User: The target is Fur-regulated basic protein FbpA from Cytobacillus horneckiae.

Target sequence: MLNRSEKRLIIHDLLYLKNLKSRLPYGSKEKIDTLNEEISFIENIIQLHNMTQKEIQGYISFLQSNQNREYYYE

Starting minibinder: SRAAQIEFFRRHGRRLNIYIKAFGPVLEPLAPGASPQERRLFERLIRVVDRMRELVQRPASPEQAEELQRLFREARRLWRELAQ

This is the structural model for those sequences.
């Protein structure tokens, strides 16, 4: 079973990919399609573990508090 | 580029155990009435996950990063088929 920290990492990865997708230049179809596949995979994991919208929002709020040192991809 | 692939492997290599653990519900709760096709897909998924575990334990290299990416895509495909 995933613990809270592990679920936060998964939600961080989802937000990261969505943000990266939103920053892509117009006409980046292949990159957008690749990101959509990755986002869909993470969304399926969220469904598999029955993460509720309230739970997900809590993880998002935690991550937006600038405490994501371990989750930063750069 | 190869440098980007190696860095992706290093960052996601530490995360991979979490994603393998996230696959656990797919590996454990195959329904008792699963079809022969579903059982074959499940067996393939187990083998792919086991191979990914082996690769994560090795030092990073461009070849291992490419193989890990291929296996991750295959696991996603199998998982989506089983989740239908």
């Amino acid at each position: 079973m995933l613990n809270r920290s592990e679920k936060r990492l998964i939600i961080h990865d989802l937000l990261y990919l969505k943000n990266l997708k939103s920053r892509l230049p117009y006409g980046s179809k292949e990159k957008i399609d690749t990101l959509n596949e990755e986002i869909s995979f993470i969304e399926n994991i969220i469904q598999l573990h029955n993460m509720t919208q309230k739970e997900i929002q809590g993880y998002i709020s935690f991550l937006q508090s600038n405490q994501n040192r371990e989750y930063y991809y750069e | 580029s190869r440098a980007a692939q190696i860095e992706f492997f290093r960052r996601h290599g530490r995360r991979l155990n979490i994603y393998i653990k996230a696959f656990g519900p797919v590996l454990e709760p195959l329904a008792p009435g699963a079809s022969p096709q579903e059982r074959r897909l499940f067996e393939r998924l187990i083998r792919v996950v086991d191979r990914m575990r082996e690769l994560v334990q090795r030092p990073a290299s461009p070849e291992q990063a490419e193989e890990l990416q291929r296996l991750f895509r295959e696991a996603r495909r199998l998982w989506r088929e089983l989740a239908q």

Expert: All structures and binding outcomes here are computed predictions, not experimental measurements.

User: Does alanine in place of the binder's Arg15 weaken or strengthen its association with the target?

Expert: It weakens the predicted association. Arg15, in helix 1, forms a salt bridge with target Asp13, lies against target Leu9 and Tyr73, and hydrogen-bonds to the backbone of target Tyr71. Alanine lacks that reach and charge, which may be why the variant cannot be placed reliably.

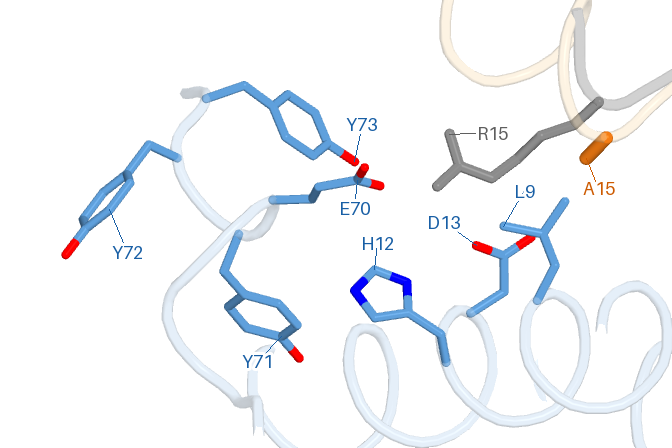
Alanine in place of Arg15, with the old side chain gray, the new one orange, and target residues, including Leu9, Asp13 and Tyr73, blue. The close-ups each come from a single predicted structure, whose polar contacts are dashed; the discussion ignores those that don't recur across predictions.

User: Do tryptophan in place of Arg15 and aspartate in place of Val26 compromise binding relative to the start?

Expert: Yes, they compromise predicted binding, and no dependable pose emerges. Tryptophan cannot keep the salt bridge, while aspartate puts a charge where Val26, also in helix 1, grazes the target's hydrophobic Leu48. Either could be responsible.

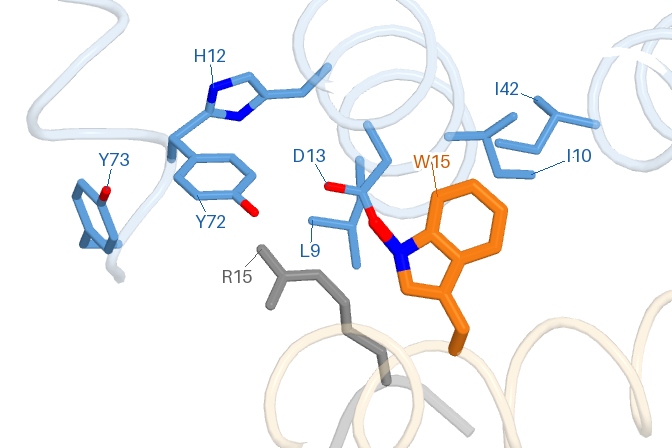
Tryptophan in place of Arg15, near target Leu9, Asp13 and Tyr73.

User: True or false: leucine in place of Phe23, with phenylalanine in place of Trp79, makes a weaker binder.

Expert: False, it is predicted to be stronger, and both mutations carry forward. In helix 3, Trp79 rests on target Leu48, whereas Phe79 also meets target Phe41 and Asn44. In helix 1, Leu23 only brushes target Phe41, against which Phe23 packs. The smaller pair may fit better around that ring.

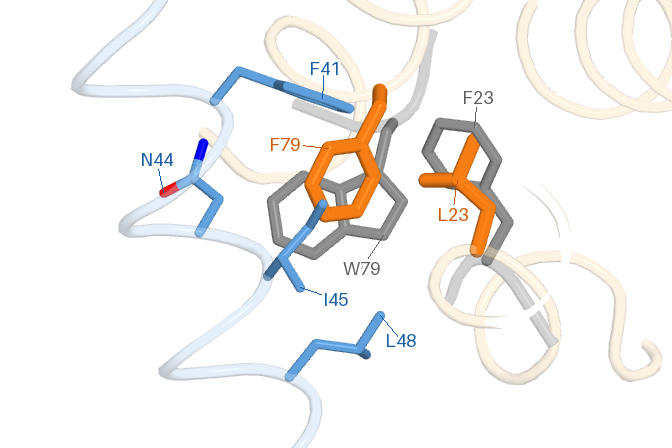
Phenylalanine in place of Trp79 and leucine in place of Phe23, with target Phe41, Asn44, Ile45 and Leu48.

User: With leucine in place of Ile18, leucine in place of Tyr19 and methionine in place of Ala22, would binding suffer?

Expert: Yes, predicted binding would suffer badly. In helix 1, Ile18 sits against target Glu6, Leu9 and Ile10, Tyr19 hydrogen-bonds to target Asp13 amid hydrophobic contacts, and Ala22 nestles against target Leu2 and Ile45. The variant has no reliable pose, so a lost hydroxyl, altered branching and crowding by methionine are only possible causes.

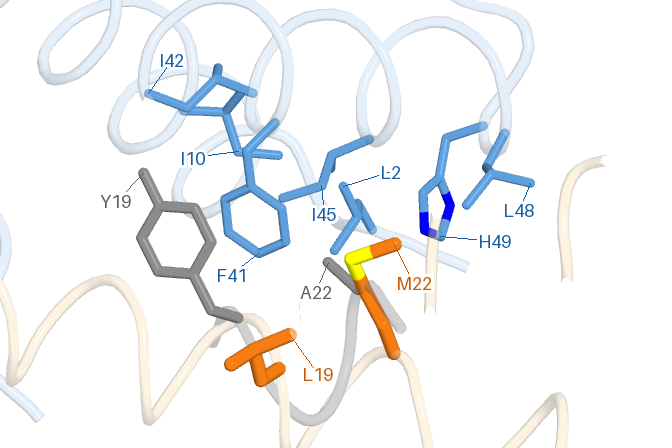
Methionine in place of Ala22 and leucine in place of Tyr19, near target Leu2, Ile10, Phe41 and Ile45.

User: Do glutamate in place of His12 and arginine in place of Ala83 push affinity up or down?

Expert: Up, in the prediction, and both are kept. Binder position 12 has no lasting target contact either way. In helix 3, Ala83 skims target Asn44, and Arg83 skims target Gln47 too. Meanwhile, Arg15 loses target Tyr71 and Tyr73, and Phe79 loses target Leu48, so the contacts don't explain the gain.

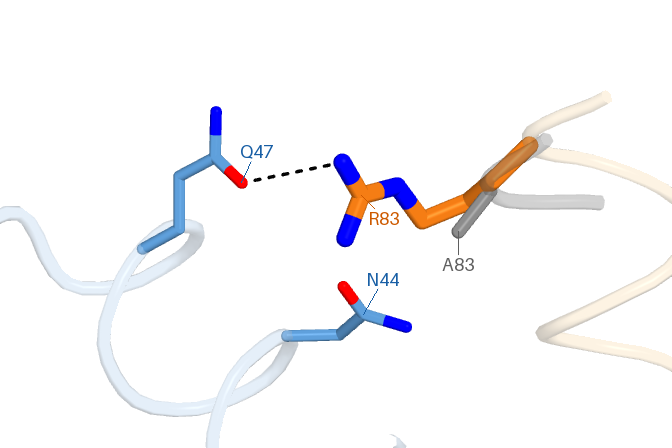
Arginine in place of Ala83, with target Asn44 and Gln47.

User: Is the interaction likely to be reinforced by methionine in place of Arg15, asparagine in place of Phe72 and serine in place of Arg83?

Expert: No, it is predicted to be undermined. Met15 keeps target Leu9 but loses the salt bridge to target Asp13. In helix 3, Asn72 gives up Phe72's contact with target Phe41, though Ser83 now touches that ring. The lost charge is a plausible cause, consistent with the earlier Arg15 replacements.

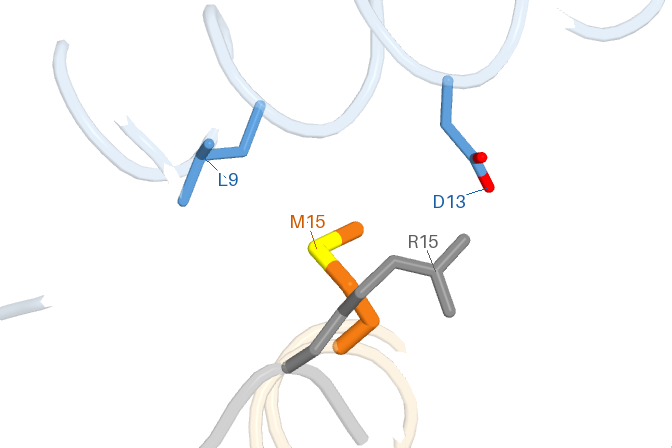
Methionine in place of Arg15, with target Leu9 and Asp13.

User: Do asparagine in place of Ile18 and lysine in place of Tyr19 weaken or strengthen the association?

Expert: They greatly weaken the predicted association, leaving no trustworthy pose. Between them, the original residues cover target Leu9, Ile10 and Phe41, a greasy surface where polar or charged groups are probably costly to bury.

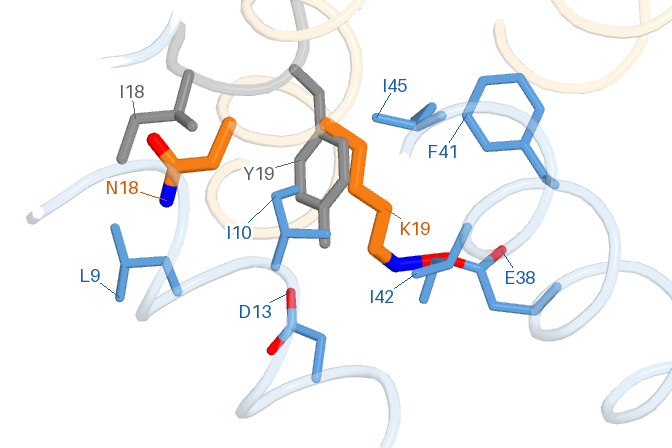
Lysine in place of Tyr19 and asparagine in place of Ile18, near target Leu9, Ile10, Asp13 and Phe41.

User: Do isoleucine in place of Pro25 and threonine in place of Ser35 compromise binding relative to the best design so far?

Expert: No, predicted binding roughly matches it, and neither is kept. Pro25, in helix 1, touches target Leu48 and His49, while Ile25 touches target Met1, Leu2 and His49. Binder position 35, in a loop, makes no steady contact. Gains and losses elsewhere may balance out.

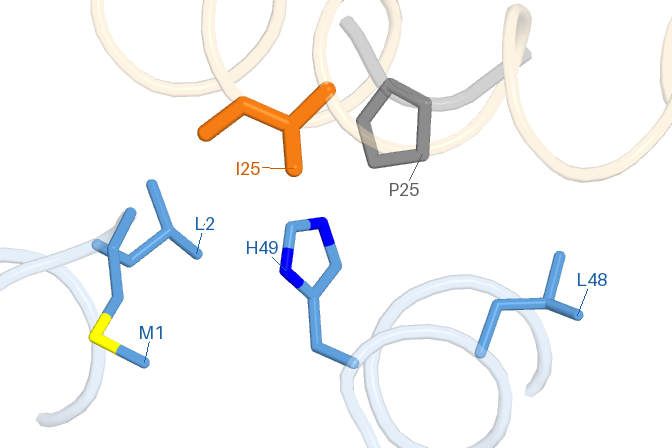
Isoleucine in place of Pro25, with target Met1, Leu2, Leu48 and His49.

User: True or false: leucine in place of Arg76 makes a weaker binder.

Expert: True, it is predicted to be weaker. Arg76, in helix 3, lies against target Glu38 and Phe41, and leucine keeps only the latter. A long, positive side chain probably suits the acidic edge of this patch.

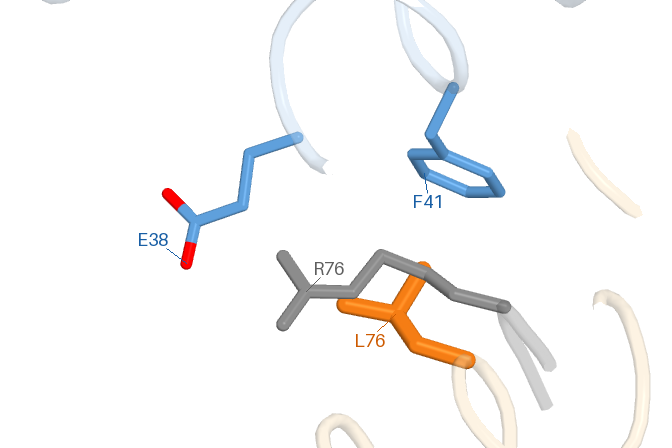
Leucine in place of Arg76, with target Glu38 and Phe41.

User: With tyrosine in place of Phe72, would binding suffer?

Expert: No, predicted binding would improve greatly, and the tyrosine stays. Phe72 touches target Phe41, yet its replacement has no steady target contact here. Leu23 gains target Ile45 and Arg83 gains a salt bridge to target Glu38, while some other contacts lapse. The binder may settle differently, but no direct contact explains the gain.

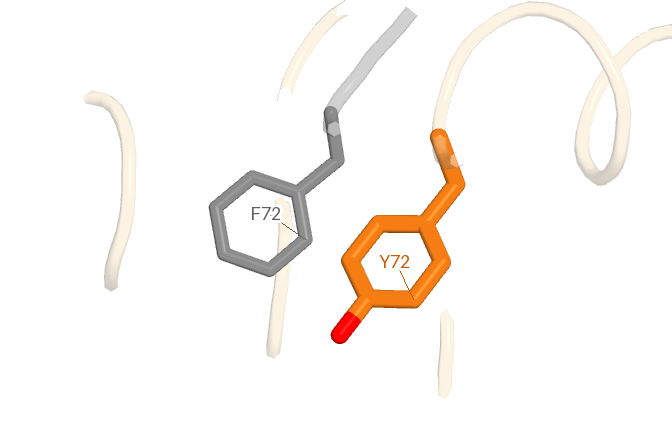
Tyrosine in place of Phe72, with the old binder laid onto the new pose and no target residue close enough to draw.

User: Does leucine in place of Ile18 push affinity up or down?

Expert: Sharply down, as modelled. Both side chains meet target Glu6, Leu9 and Ile10. Elsewhere, Leu23 loses target Ile45, and the salt bridge to target Glu38 passes from Arg83 to Arg76. Isoleucine branches nearer the backbone, which may fit better, though the contacts hardly account for so large a drop.

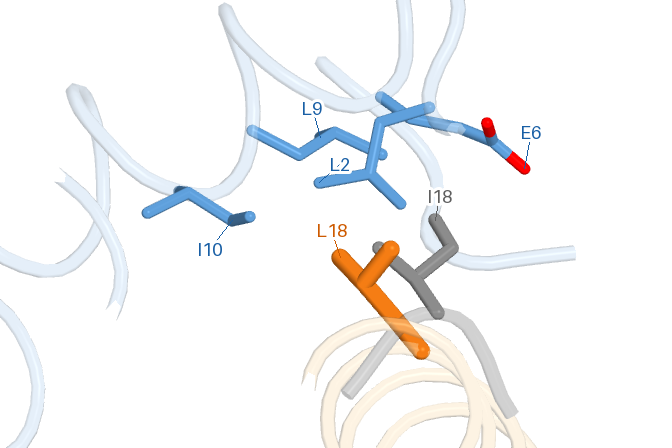
Leucine in place of Ile18, with target Leu2, Glu6, Leu9 and Ile10.

User: Is the interaction likely to be reinforced by valine in place of Ile18 and leucine in place of Val26?

Expert: No, it is predicted to stay about the same, so the pair is not adopted. Val18 retains target Glu6, Leu9 and Ile10, and Leu26 retains target Leu48. Valine branches like isoleucine, which may preserve the fit.

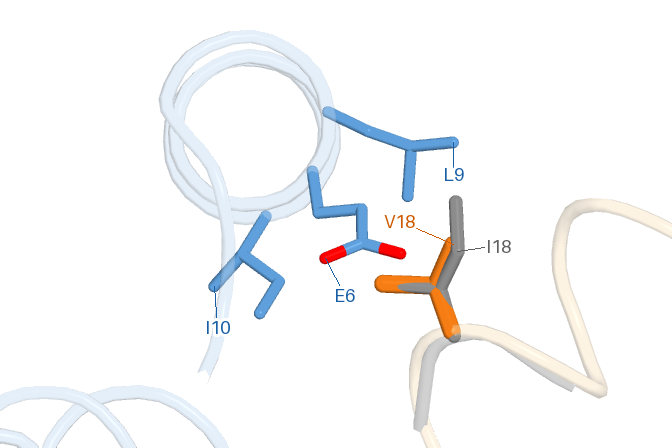
Valine in place of Ile18, with target Glu6, Leu9 and Ile10.

User: Do valine in place of Ile18 and methionine in place of Phe42 weaken or strengthen the association?

Expert: They weaken it greatly in the prediction. Val18 keeps the same partners, and binder position 42, in helix 2, has no steady target contact before or after. Since the previous trial tolerates valine, methionine may be disturbing the binder's own packing, but the contacts don't show a cause.

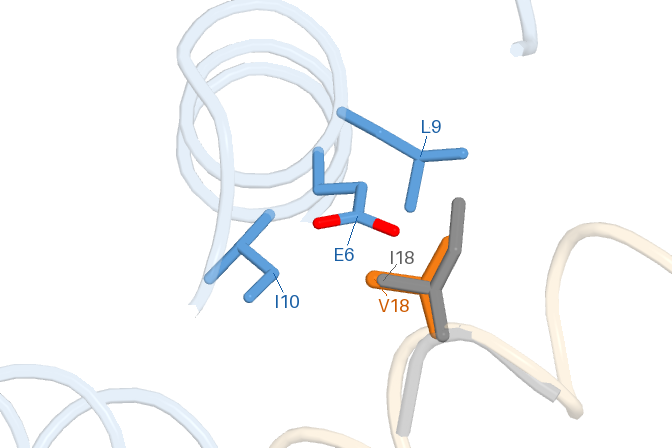
Valine in place of Ile18, beside target Glu6, Leu9 and Ile10.

User: Do histidine in place of Tyr19, arginine in place of Lys21 and arginine in place of Ala22 compromise binding?

Expert: Yes, predicted binding is severely compromised, with no credible pose. Beforehand, Tyr19 hydrogen-bonds to target Asp13, Lys21 pairs with target Glu6, and both Lys21 and Ala22 touch target Leu2. Histidine may fall short of the aspartate, and the arginines may crowd this face of helix 1.

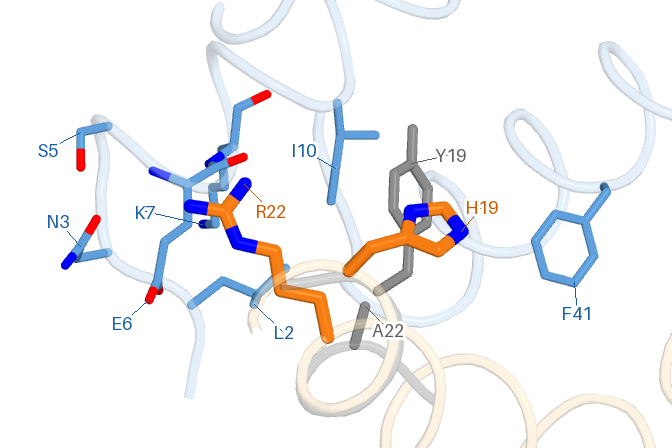
Histidine in place of Tyr19 and arginine in place of Ala22, laid onto the earlier design's pose near target Leu2, Glu6, Ile10 and Phe41.

User: True or false: tyrosine in place of Arg14, arginine in place of Lys21 and tryptophan in place of Phe79 make a weaker binder.

Expert: True, it is predicted to be much weaker. Arg21 keeps the salt bridge to target Glu6 but loses lysine's packing against target Leu2. In helix 1, Tyr14 trades glancing contacts for packing against target Leu9 and Tyr73, while Trp79 still meets target Phe41. The lost packing may matter, but no mutation is isolated.

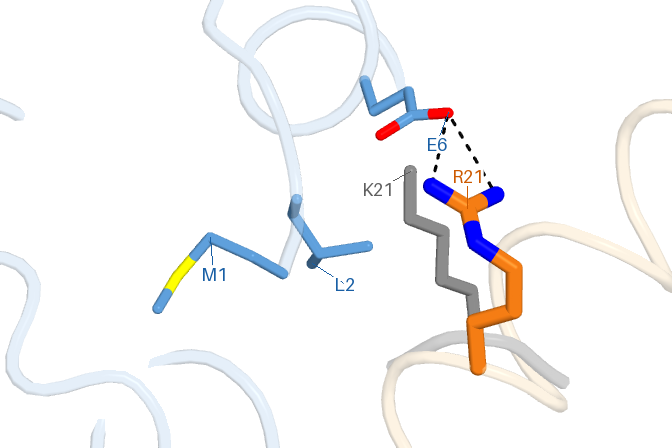
Arginine in place of Lys21, with target Met1, Leu2 and Glu6.

User: With histidine in place of Phe8, valine in place of Ile18 and alanine in place of Gln64, would binding suffer?

Expert: No, predicted binding would improve, and all three carry forward. Binder positions 8 and 64, in helices 1 and 3, have no steady target contacts, and Val18 keeps isoleucine's partners. Tyr19 exchanges target Ile45 for target Phe41 and Ile42, Pro25 regains target His49, and Arg83 loses target Glu38. A subtle repositioning may help, though which mutation is responsible is unclear.

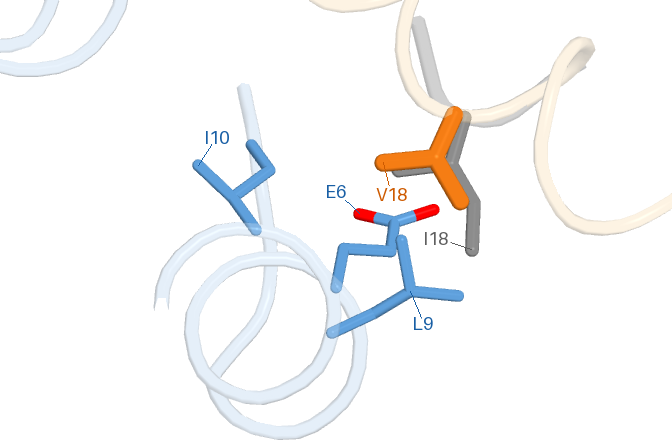
Valine in place of Ile18, against target Glu6, Leu9 and Ile10.

User: Do asparagine in place of Arg14 and valine in place of Leu23 push affinity up or down?

Expert: Far down, by prediction. Binder position 14 only grazes the target, at Glu74 before and Leu9 after, and Val23 keeps target Phe41 and Ile45. However, binder Tyr72 loses the contacts it makes in the best design so far, with target Glu38 and Phe41, and Arg76 loses its packing against target Glu37. The shorter valine may change how helix 3 sits, though asparagine could contribute.

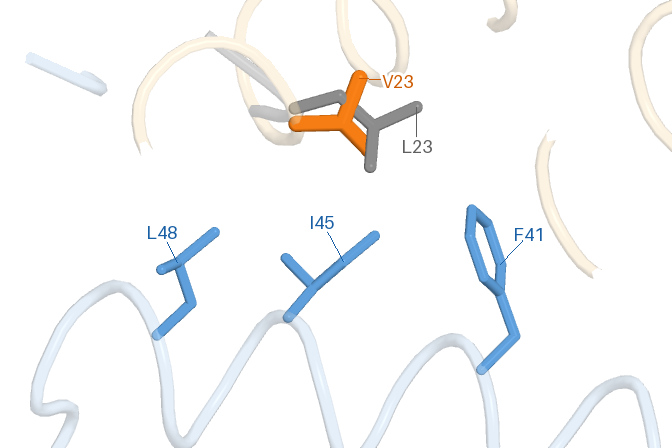
Valine in place of Leu23, with target Phe41, Ile45 and Leu48.

User: Which design is best overall?

Expert: The one carrying His8, Glu12, Val18, Leu23, Ala64, Tyr72, Phe79 and Arg83. It is predicted to bind far better than the start, with a confidently modelled interface.

Final sequence: SRAAQIEHFRREGRRLNVYIKALGPVLEPLAPGASPQERRLFERLIRVVDRMRELVQRPASPEAAEELQRLYREARRLFRELRQ

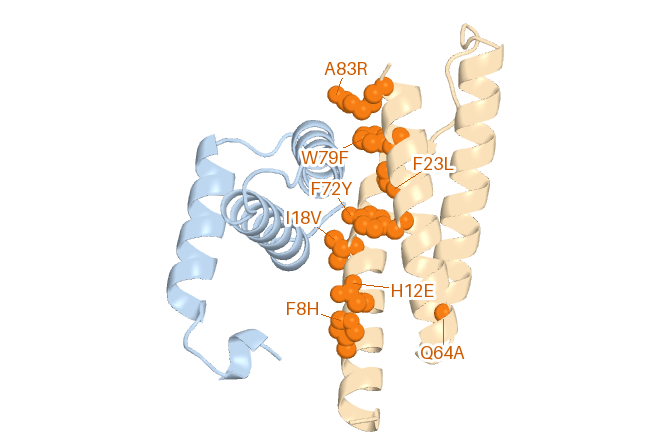
The final complex, with the target pale blue, the binder pale orange and side chains that differ from the start as orange spheres.

User: What does this target want from a binder?

Expert: The predictions favor a closely fitted hydrophobic center edged with positive charges. In helix 1, Arg15 pairs with target Asp13, and Lys21 pairs with target Glu6 while covering target Leu2. Position 18 suits isoleucine or valine against target Leu9 and Ile10. Tyr19 combines hydrophobic packing with a hydrogen bond to target Asp13, and small Ala22 offers its backbone to target His49. Leu23 covers target Phe41 and Ile45, while Pro25 and Val26 meet target Leu48 and appear more tolerant of change.

In helix 3, the predictions favor aromatic Tyr72 and Phe79 around target Phe41, with the tyrosine hydrogen-bonding to target Glu38. Arg76 and Arg80 form salt bridges with target Glu37, and Arg83 hydrogen-bonds to target Asn44.

They disfavor removing the charge at binder positions 15 or 76 and putting leucine at 18. On the weaker evidence of combined mutations, they also disfavor a polar residue at 18, bulk at 22, valine at 23, and replacing Tyr19, Lys21 or even Phe42, which makes no steady contact with the target.